Designing a minibinder against a Marinimicrobia tryptophan 2,3-dioxygenase

This site posed a problem of mixed chemistry. Aromatic and aliphatic side chains lay among charged groups and beside a loop rich in glycine and threonine, so a binder had to cover nonpolar surface without leaving polar atoms unpartnered. The target was tryptophan 2,3-dioxygenase from a Marinimicrobia bacterium, and the binder was a helical protein of 65 residues.

Target sequence: MKYDEYLNLNTLLSLQKPHTDEPTELMFIVAHQSSELWFKVLIGELNNYGYAVNLKRIIRIFNHLNSLWDIVTTMSYEDYENFRDTLGTASGKQSEQYMEMERLLKDLRRKLGWKWSERCIEKQELLDVENAFKKWQFSHMKAVERIIGNRPGTGGTSGVDYLKRAVDKPLWD

Starting binder sequence: MEEMLEDLREFGLTEEQVAEADASMRKYGGAQIYYGVVDYFIENKDNFEDDLIADILYDFLWFYF

All structures and outcomes here were computational, predicted by a model rather than measured in an experiment. Each variant was built on, and compared with, the best design up to that point, called the working design.

In the starting model, the binder's C-terminal helix ran along the target from Tyr162 toward Lys93, and its terminal Phe65 sat in a largely hydrophobic pocket. The preceding binder helix faced target Ile148 and the loop that follows it.

The variant E3R, D39L, D51P was disfavored by the calculation. Binder Glu3 had rested against target Thr89, while binder Asp39 and Asp51 had formed salt bridges with target Arg151 and Arg165. The variant could not be placed reliably, so its contacts were unknown. Removing both carboxylates and putting proline in a helix were plausible liabilities.

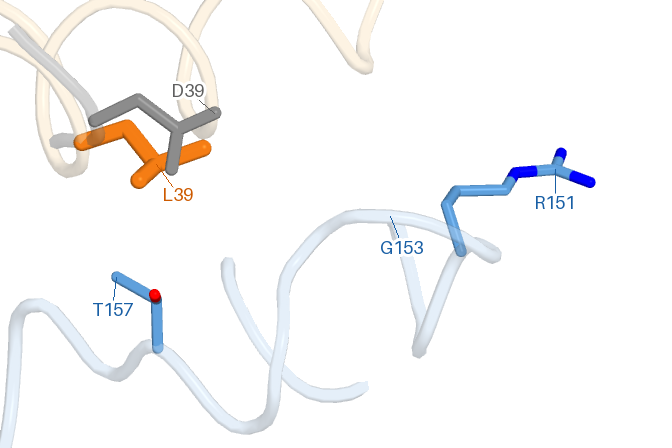
D39L near target Arg151, Gly153 and Thr157, with the old side chain gray, the new one orange and target residues blue. The close-ups each come from a single predicted structure, whose polar contacts are dashed; the description keeps to bonds found in a majority of the models.

With F41L, K45E and F63E, predicted affinity stayed about level, and the starting design was retained. Binder position 41 had no persistent target contact with either residue. Glu45 gained a hydrogen bond to target Tyr162, and Glu63 added a salt bridge to target Lys93 while keeping its backbone hydrogen bond to Arg84. Packing on target Thr89 and Trp136 was lost elsewhere, perhaps offsetting the new polar contacts.

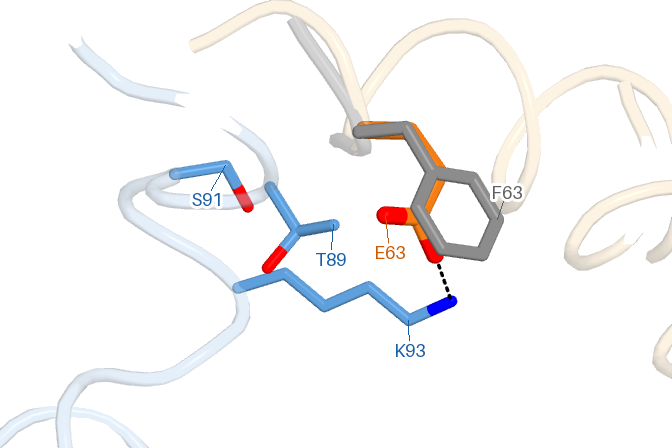
F63E beside target Thr89, Ser91 and Lys93.

A54V with D59L was predicted to destabilize the complex. Binder Ala54 had fitted against target Tyr162, Arg165 and Ala166, and binder Asp59 had paired with target Lys93. No dependable bound model emerged. A branched valine may have crowded a close approach between helices, and leucine could not supply the lost charge.

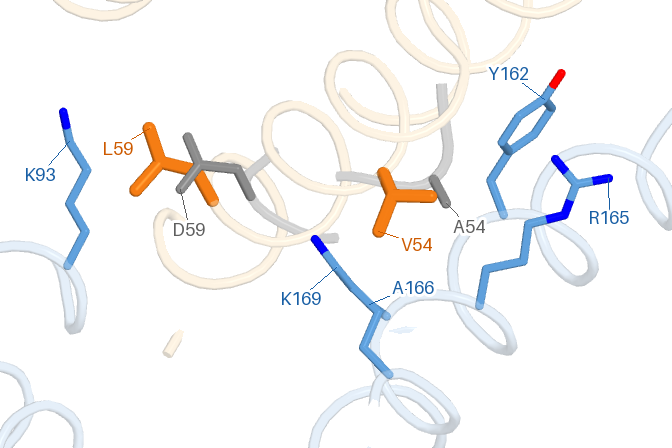
A54V and D59L with target Lys93, Tyr162, Arg165, Ala166 and Lys169.

Combining E3I, L57W and Y58F left the modelled interface about as good as before, and the set was not adopted. Binder Ile3 still touched target Thr89, and the larger Trp57 extended from target Tyr162 to Gly159 and Leu163. Phe58 gave up the tyrosine's hydrogen bond to target Gln137 but kept its packing on Met141, Ala166 and Val167. This suggested that the ring mattered more than the hydroxyl, although the tryptophan could have masked a loss.

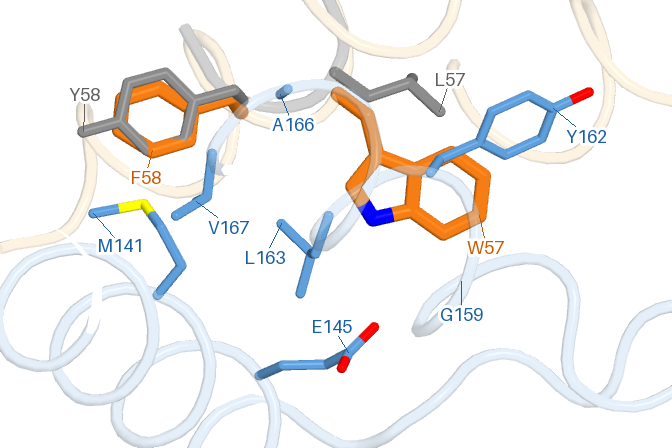
Y58F and L57W among target Met141, Gly159, Tyr162, Leu163, Ala166 and Val167.

For A31L, Y35E and D50Q, predicted affinity fell steeply, and the binder's position became uncertain. Binder Ala31 and Tyr35 had both lain against target Ile148, with the tyrosine also contacting Arg151 and the Gly149 backbone. Binder Asp50 had rested on target Tyr162 and Arg165. Trading an aromatic ring for a carboxylate beside an isoleucine was one likely cost.

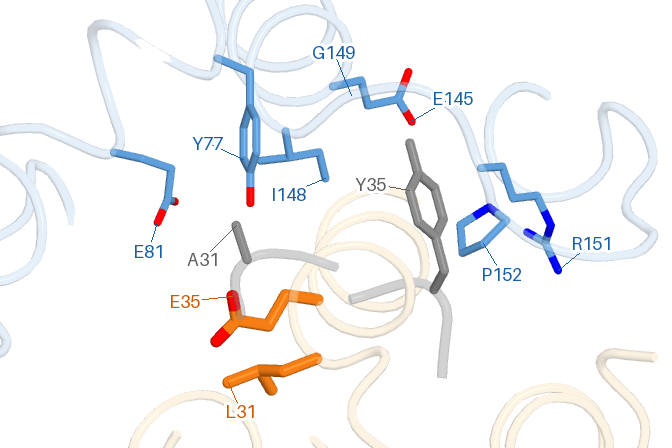
Y35E and A31L, overlaid on the earlier design's pose, near target Tyr77, Glu145, Ile148, Gly149 and Arg151.

The calculation was indifferent to Y28F, A31N and Q32R, which were set aside. Binder residue 28 shifted from target Pro152 to Arg151, and residue 31 moved from target Ile148 to Tyr77 and Tyr80. Binder Arg32 kept a hydrogen bond to the target Ile148 backbone and reached Tyr77, but lost Asn150 and Pro152. This part of the binder seemed able to exchange partners at little net cost.

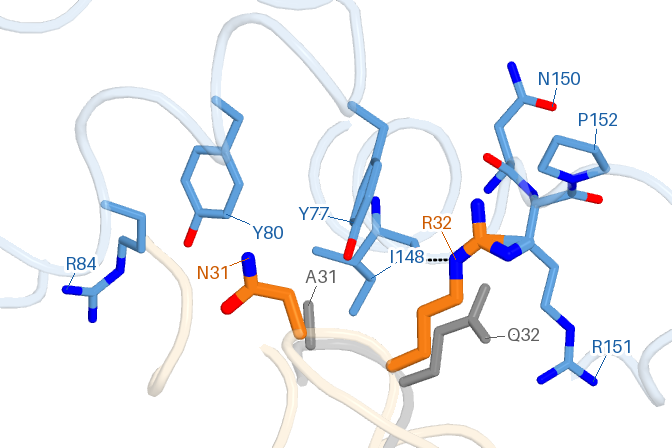
Q32R and A31N near target Tyr77, Tyr80, Ile148, Asn150 and Pro152.

A31E with F63S was favored by the calculation and became the working design. Binder Glu31 left target Ile148 to lie against Tyr77 and Tyr80, despite the nearby negative charge of Asp85. Ser63 lost the phenylalanine's packing on target Lys93 but kept the hydrogen bond to Arg84, a main-chain contact that needed no ring. Binder Gln32 also gained a hydrogen bond to target Thr154. Asparagine at 31 had reached the same tyrosines without an overall gain, so that contact alone was an incomplete explanation.

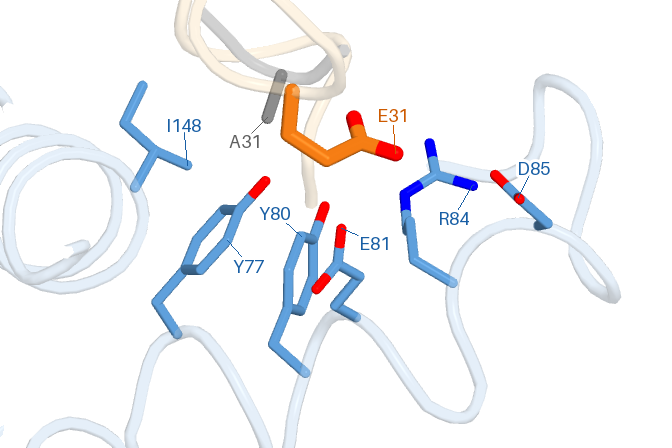
A31E beside target Tyr77, Tyr80, Glu81, Arg84, Asp85 and Ile148.

The set E31D, I53V, F65Y was expected to hurt badly, and it yielded no trustworthy pose. The first two substitutions shortened binder side chains that had touched the target's Tyr77 and Tyr80, and its Tyr162, respectively. Binder Phe65 had been enclosed by target Phe28, His32, Trp69, Val72, Tyr80, His140, Val144 and Ile147. An added hydroxyl may have found neither room nor a partner there.

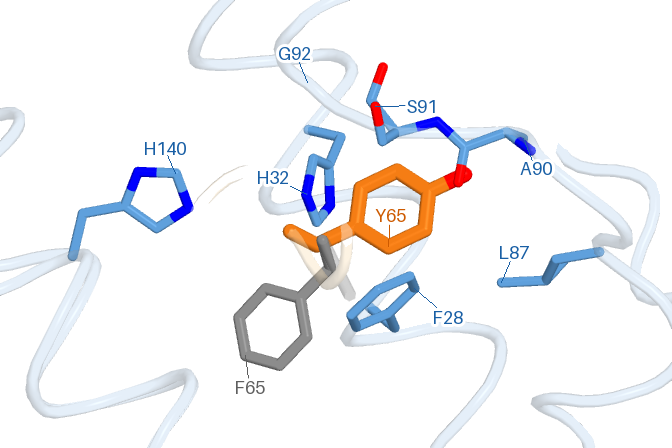
F65Y with target Phe28, His32, Ser91, Gly92 and His140.

E3R with F65L was strongly disfavored as well, again without a well-defined complex. Binder Glu3 had contacted only target Thr89, whereas Phe65 had occupied the pocket. Leucine kept the hydrophobic character but was smaller and not flat, so it may have filled the space poorly. E3R had also appeared in an earlier disfavored variant, however, and could have shared the responsibility.

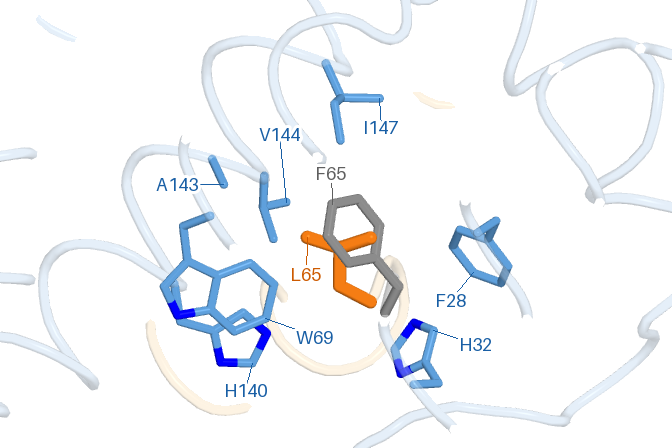
F65L among target Phe28, His32, Trp69, His140, Val144 and Ile147.

With G29S, Y35F and E49D, the modelled interface improved, and all three were carried forward. Binder residue 29 only grazed target Arg151 in either form, and residue 49 stayed clear of the target. Phe35 lost the tyrosine's hydrogen bond to the target Glu145 backbone and its contact with Thr154, yet still covered Glu145, Ile148, Gly149 and Gly156. Binder Glu31 gained a hydrogen bond to target Tyr77 and contact with Ile148, while nearing the like-charged Glu81. The hydroxyl at 35 appeared dispensable, but the source of the gain was unresolved.

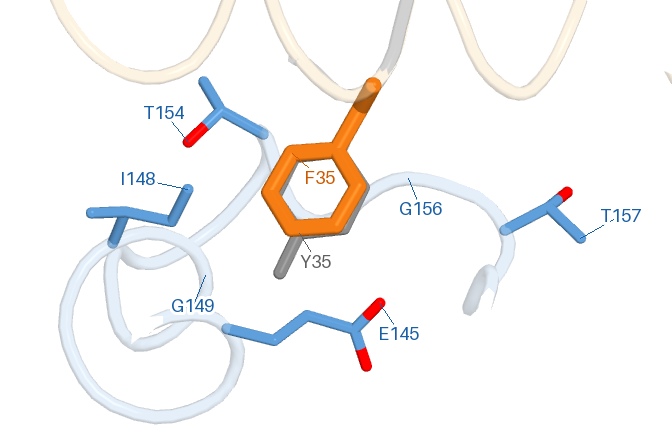
Y35F against target Glu145, Ile148, Gly149, Thr154 and Gly156.

I42V, D51K and D55E together were predicted to destabilize the complex severely. Binder residue 42 moved from target Thr157 to Tyr162. Lys51 and Glu55 made no lasting target contacts, so the salt bridges to target Arg165 and Lys169 disappeared. Binder Asp50 took over the pairing with Arg165, evidently without rescuing the variant. Charge reversal at 51 was an obvious suspect, and the loss at 55 suggested that side-chain length mattered along with charge.

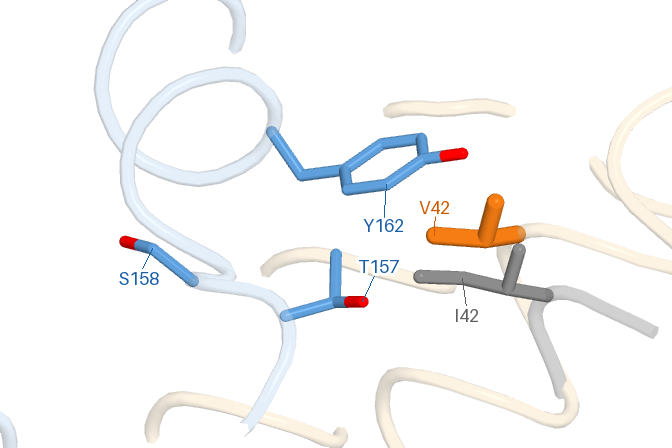
I42V near target Thr157, Ser158 and Tyr162.

The variant D7E, Y28F, F60L was expected to help and became the new working design. Binder Asp7 had by then lost its original salt bridge to target Lys93, and the longer glutamate restored it. Binder Phe28 lay on target Gly156 as the tyrosine had, and position 60 had no regular target contact before or after. Binder Glu31 gave up its hydrogen bond to target Tyr77 but no longer sat close to Glu81. The restored ion pair was a reasonable explanation, though it was never tested alone.

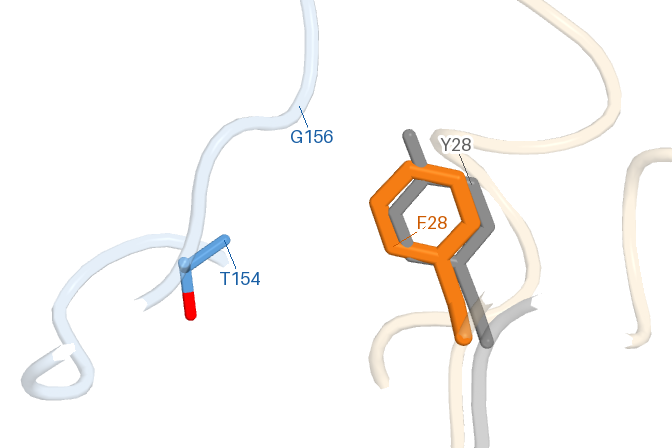
Y28F beside target Thr154 and Gly156.

Predicted affinity dropped sharply with E7F, Q32M and D39N. Binder Phe7 lost the link to target Lys93. Binder Met32 still lay against target Arg151 and Thr154, but lacked the glutamine's hydrogen bonds to Thr154 and the Ile148 backbone. Asn39 preserved the hydrogen bond to target Thr157. The visible losses pointed to positions 7 and 32, where nonpolar side chains could not replace polar interactions.

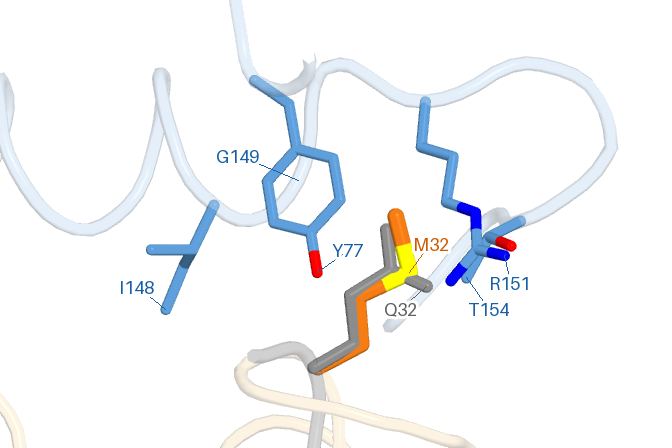
Q32M near target Tyr77, Ile148, Gly149, Arg151 and Thr154.

The calculation heavily disfavored V38N, L57W and W62Q and gave no credible binding arrangement. Binder Val38 had rested on target Thr157 and Gly159, and Leu57 on Tyr162. Binder Trp62 had spanned target Gly92, Lys93, Tyr98, His140 and Met141, a broad surface that glutamine was unlikely to cover. Since L57W had been tolerated in an earlier combination, suspicion fell mainly on the two polar replacements.

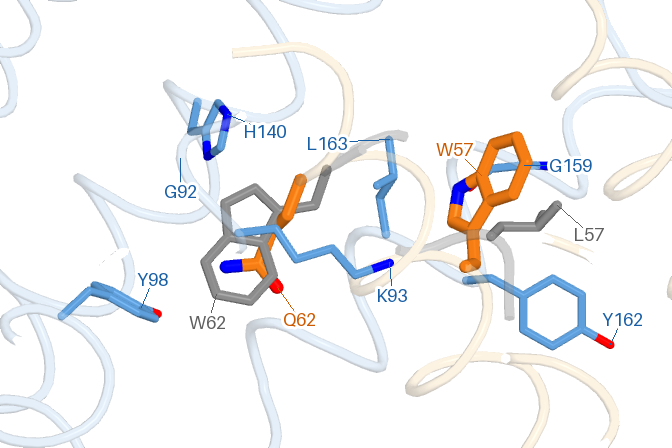
W62Q and L57W with target Gly92, Lys93, Tyr98, His140, Gly159, Tyr162 and Leu163.

With Y34F and V38L, the modelled interface deteriorated markedly. Binder Phe34 kept target Ile148 but lost Glu145, and Leu38 kept target Gly159 but lost Thr157. Binder Asp39 also lost its hydrogen bond to Thr157, and binder Phe28 left target Gly156. Although both substitutions were conservative, they seemed to disturb the fit against the target loop, perhaps because leucine was too long for that space.

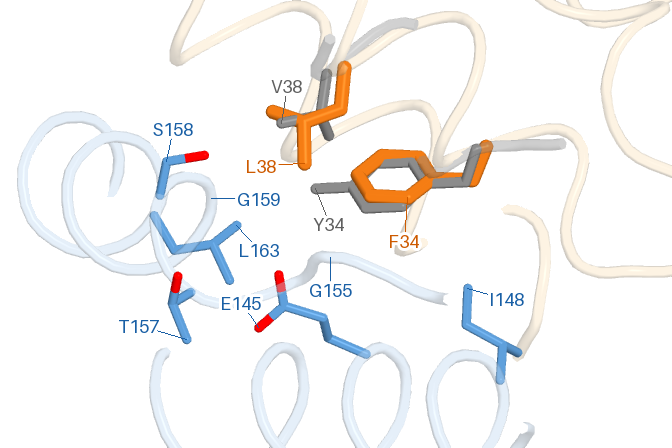
V38L and Y34F near target Glu145, Ile148, Thr157 and Gly159.

Q32F, D39T and W62L were expected to hurt greatly, and the bound geometry could not be established. Phenylalanine could not make binder Gln32's side-chain hydrogen bonds, and threonine changed the group that had bonded to target Thr157. Leucine offered much less surface than binder Trp62 to the patch around target Tyr98 and Met141. Both replacements of that tryptophan had thus come in strongly disfavored sets, consistent with a need for its large ring.

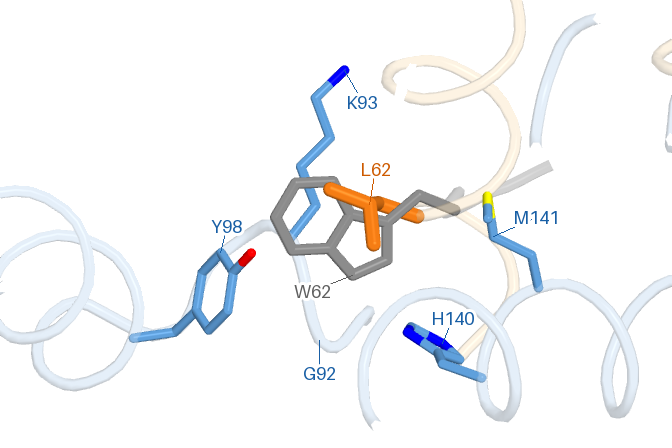
W62L beside target Gly92, Lys93, Tyr98, His140 and Met141.

F35L, A54G and L57M brought a large fall in predicted affinity. Binder Leu35 shifted toward target Asn150 and Arg151, keeping Gly149 but leaving Glu145, Ile148 and Gly156. Gly54 only brushed target Tyr162 and Ala166, while Met57 kept Tyr162 and added Gly159. Losing the ring at 35 and the methyl at 54 probably loosened the packing, and glycine may also have weakened the helix.

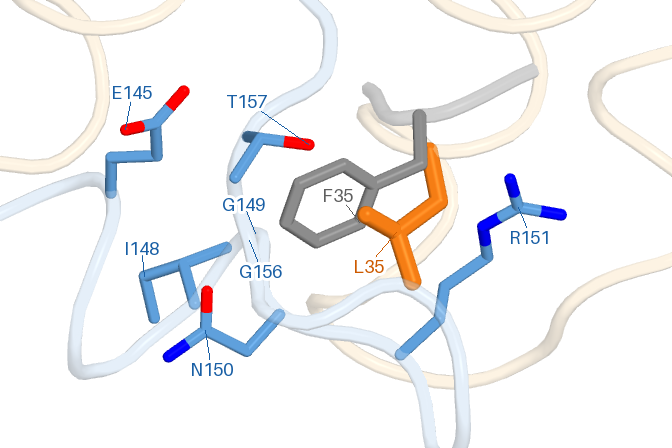
F35L with target Glu145, Ile148, Gly149, Asn150, Arg151 and Gly156.

D51G with F65R was predicted to be highly destabilizing, and no reliable complex was obtained. Glycine removed the binder carboxylate that had paired with target Arg165. Arginine put a long, charged side chain where binder Phe65 had met the target's mostly nonpolar pocket. Either could have been costly, and the variant was discarded.

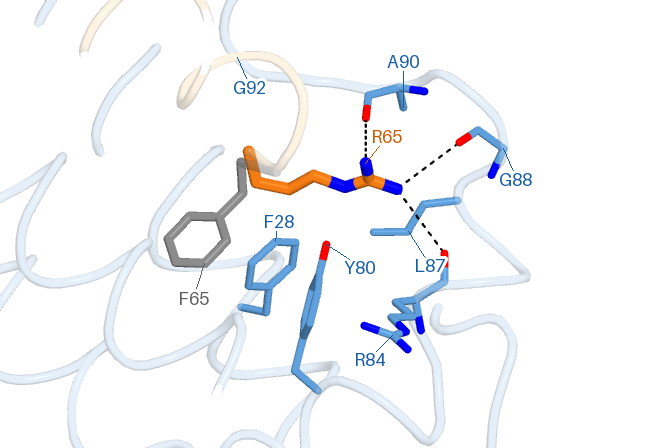
F65R near target Phe28, Tyr80, Arg84, Leu87 and Gly92.

The best design overall therefore carried D7E, Y28F, G29S, A31E, Y35F, E49D, F60L and F63S. Its interface was modelled with confidence, and the calculation favored it by a wide margin over the start.

Final binder sequence: MEEMLEELREFGLTEEQVAEADASMRKFSGEQIYFGVVDYFIENKDNFDDDLIADILYDLLWSYF

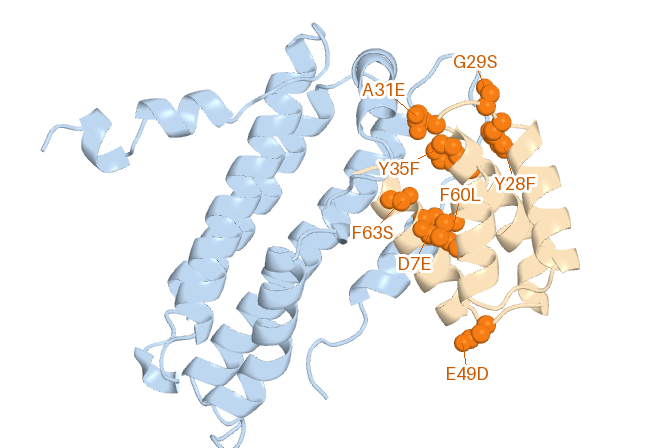
The final complex, with the target pale blue, the binder pale orange and side chains that differ from the start shown as orange spheres.

Because substitutions always came in groups, the preferences at single positions remained inferences. The predictions favored an aromatic anchor at the binder's C terminus, with Phe65 in the pocket around target Trp69 and His140, and Trp62 across target Tyr98 and Met141. Along the same helix they favored a small alanine at 54, a hydrophobic residue at 57 and an aromatic ring at 58. Against target Ile148 and its adjoining loop, they favored Tyr34, Phe35, a compact Val38 and a hydrogen-bonding side chain at 32.

Around this core, the predictions favored binder carboxylates that could reach the target's basic residues: Glu7 and Asp59 for Lys93, Asp51 for Arg165 and Asp55 for Lys169. Binder positions 31 and 63 accepted polar residues, with glutamate and serine favored as a pair. The changes to avoid, as far as the predictions went, were replacing Phe65 or Trp62, removing the ring at 35, altering the size of residues 38 or 54, and stripping away the acidic partners or the hydrogen bonds at 32.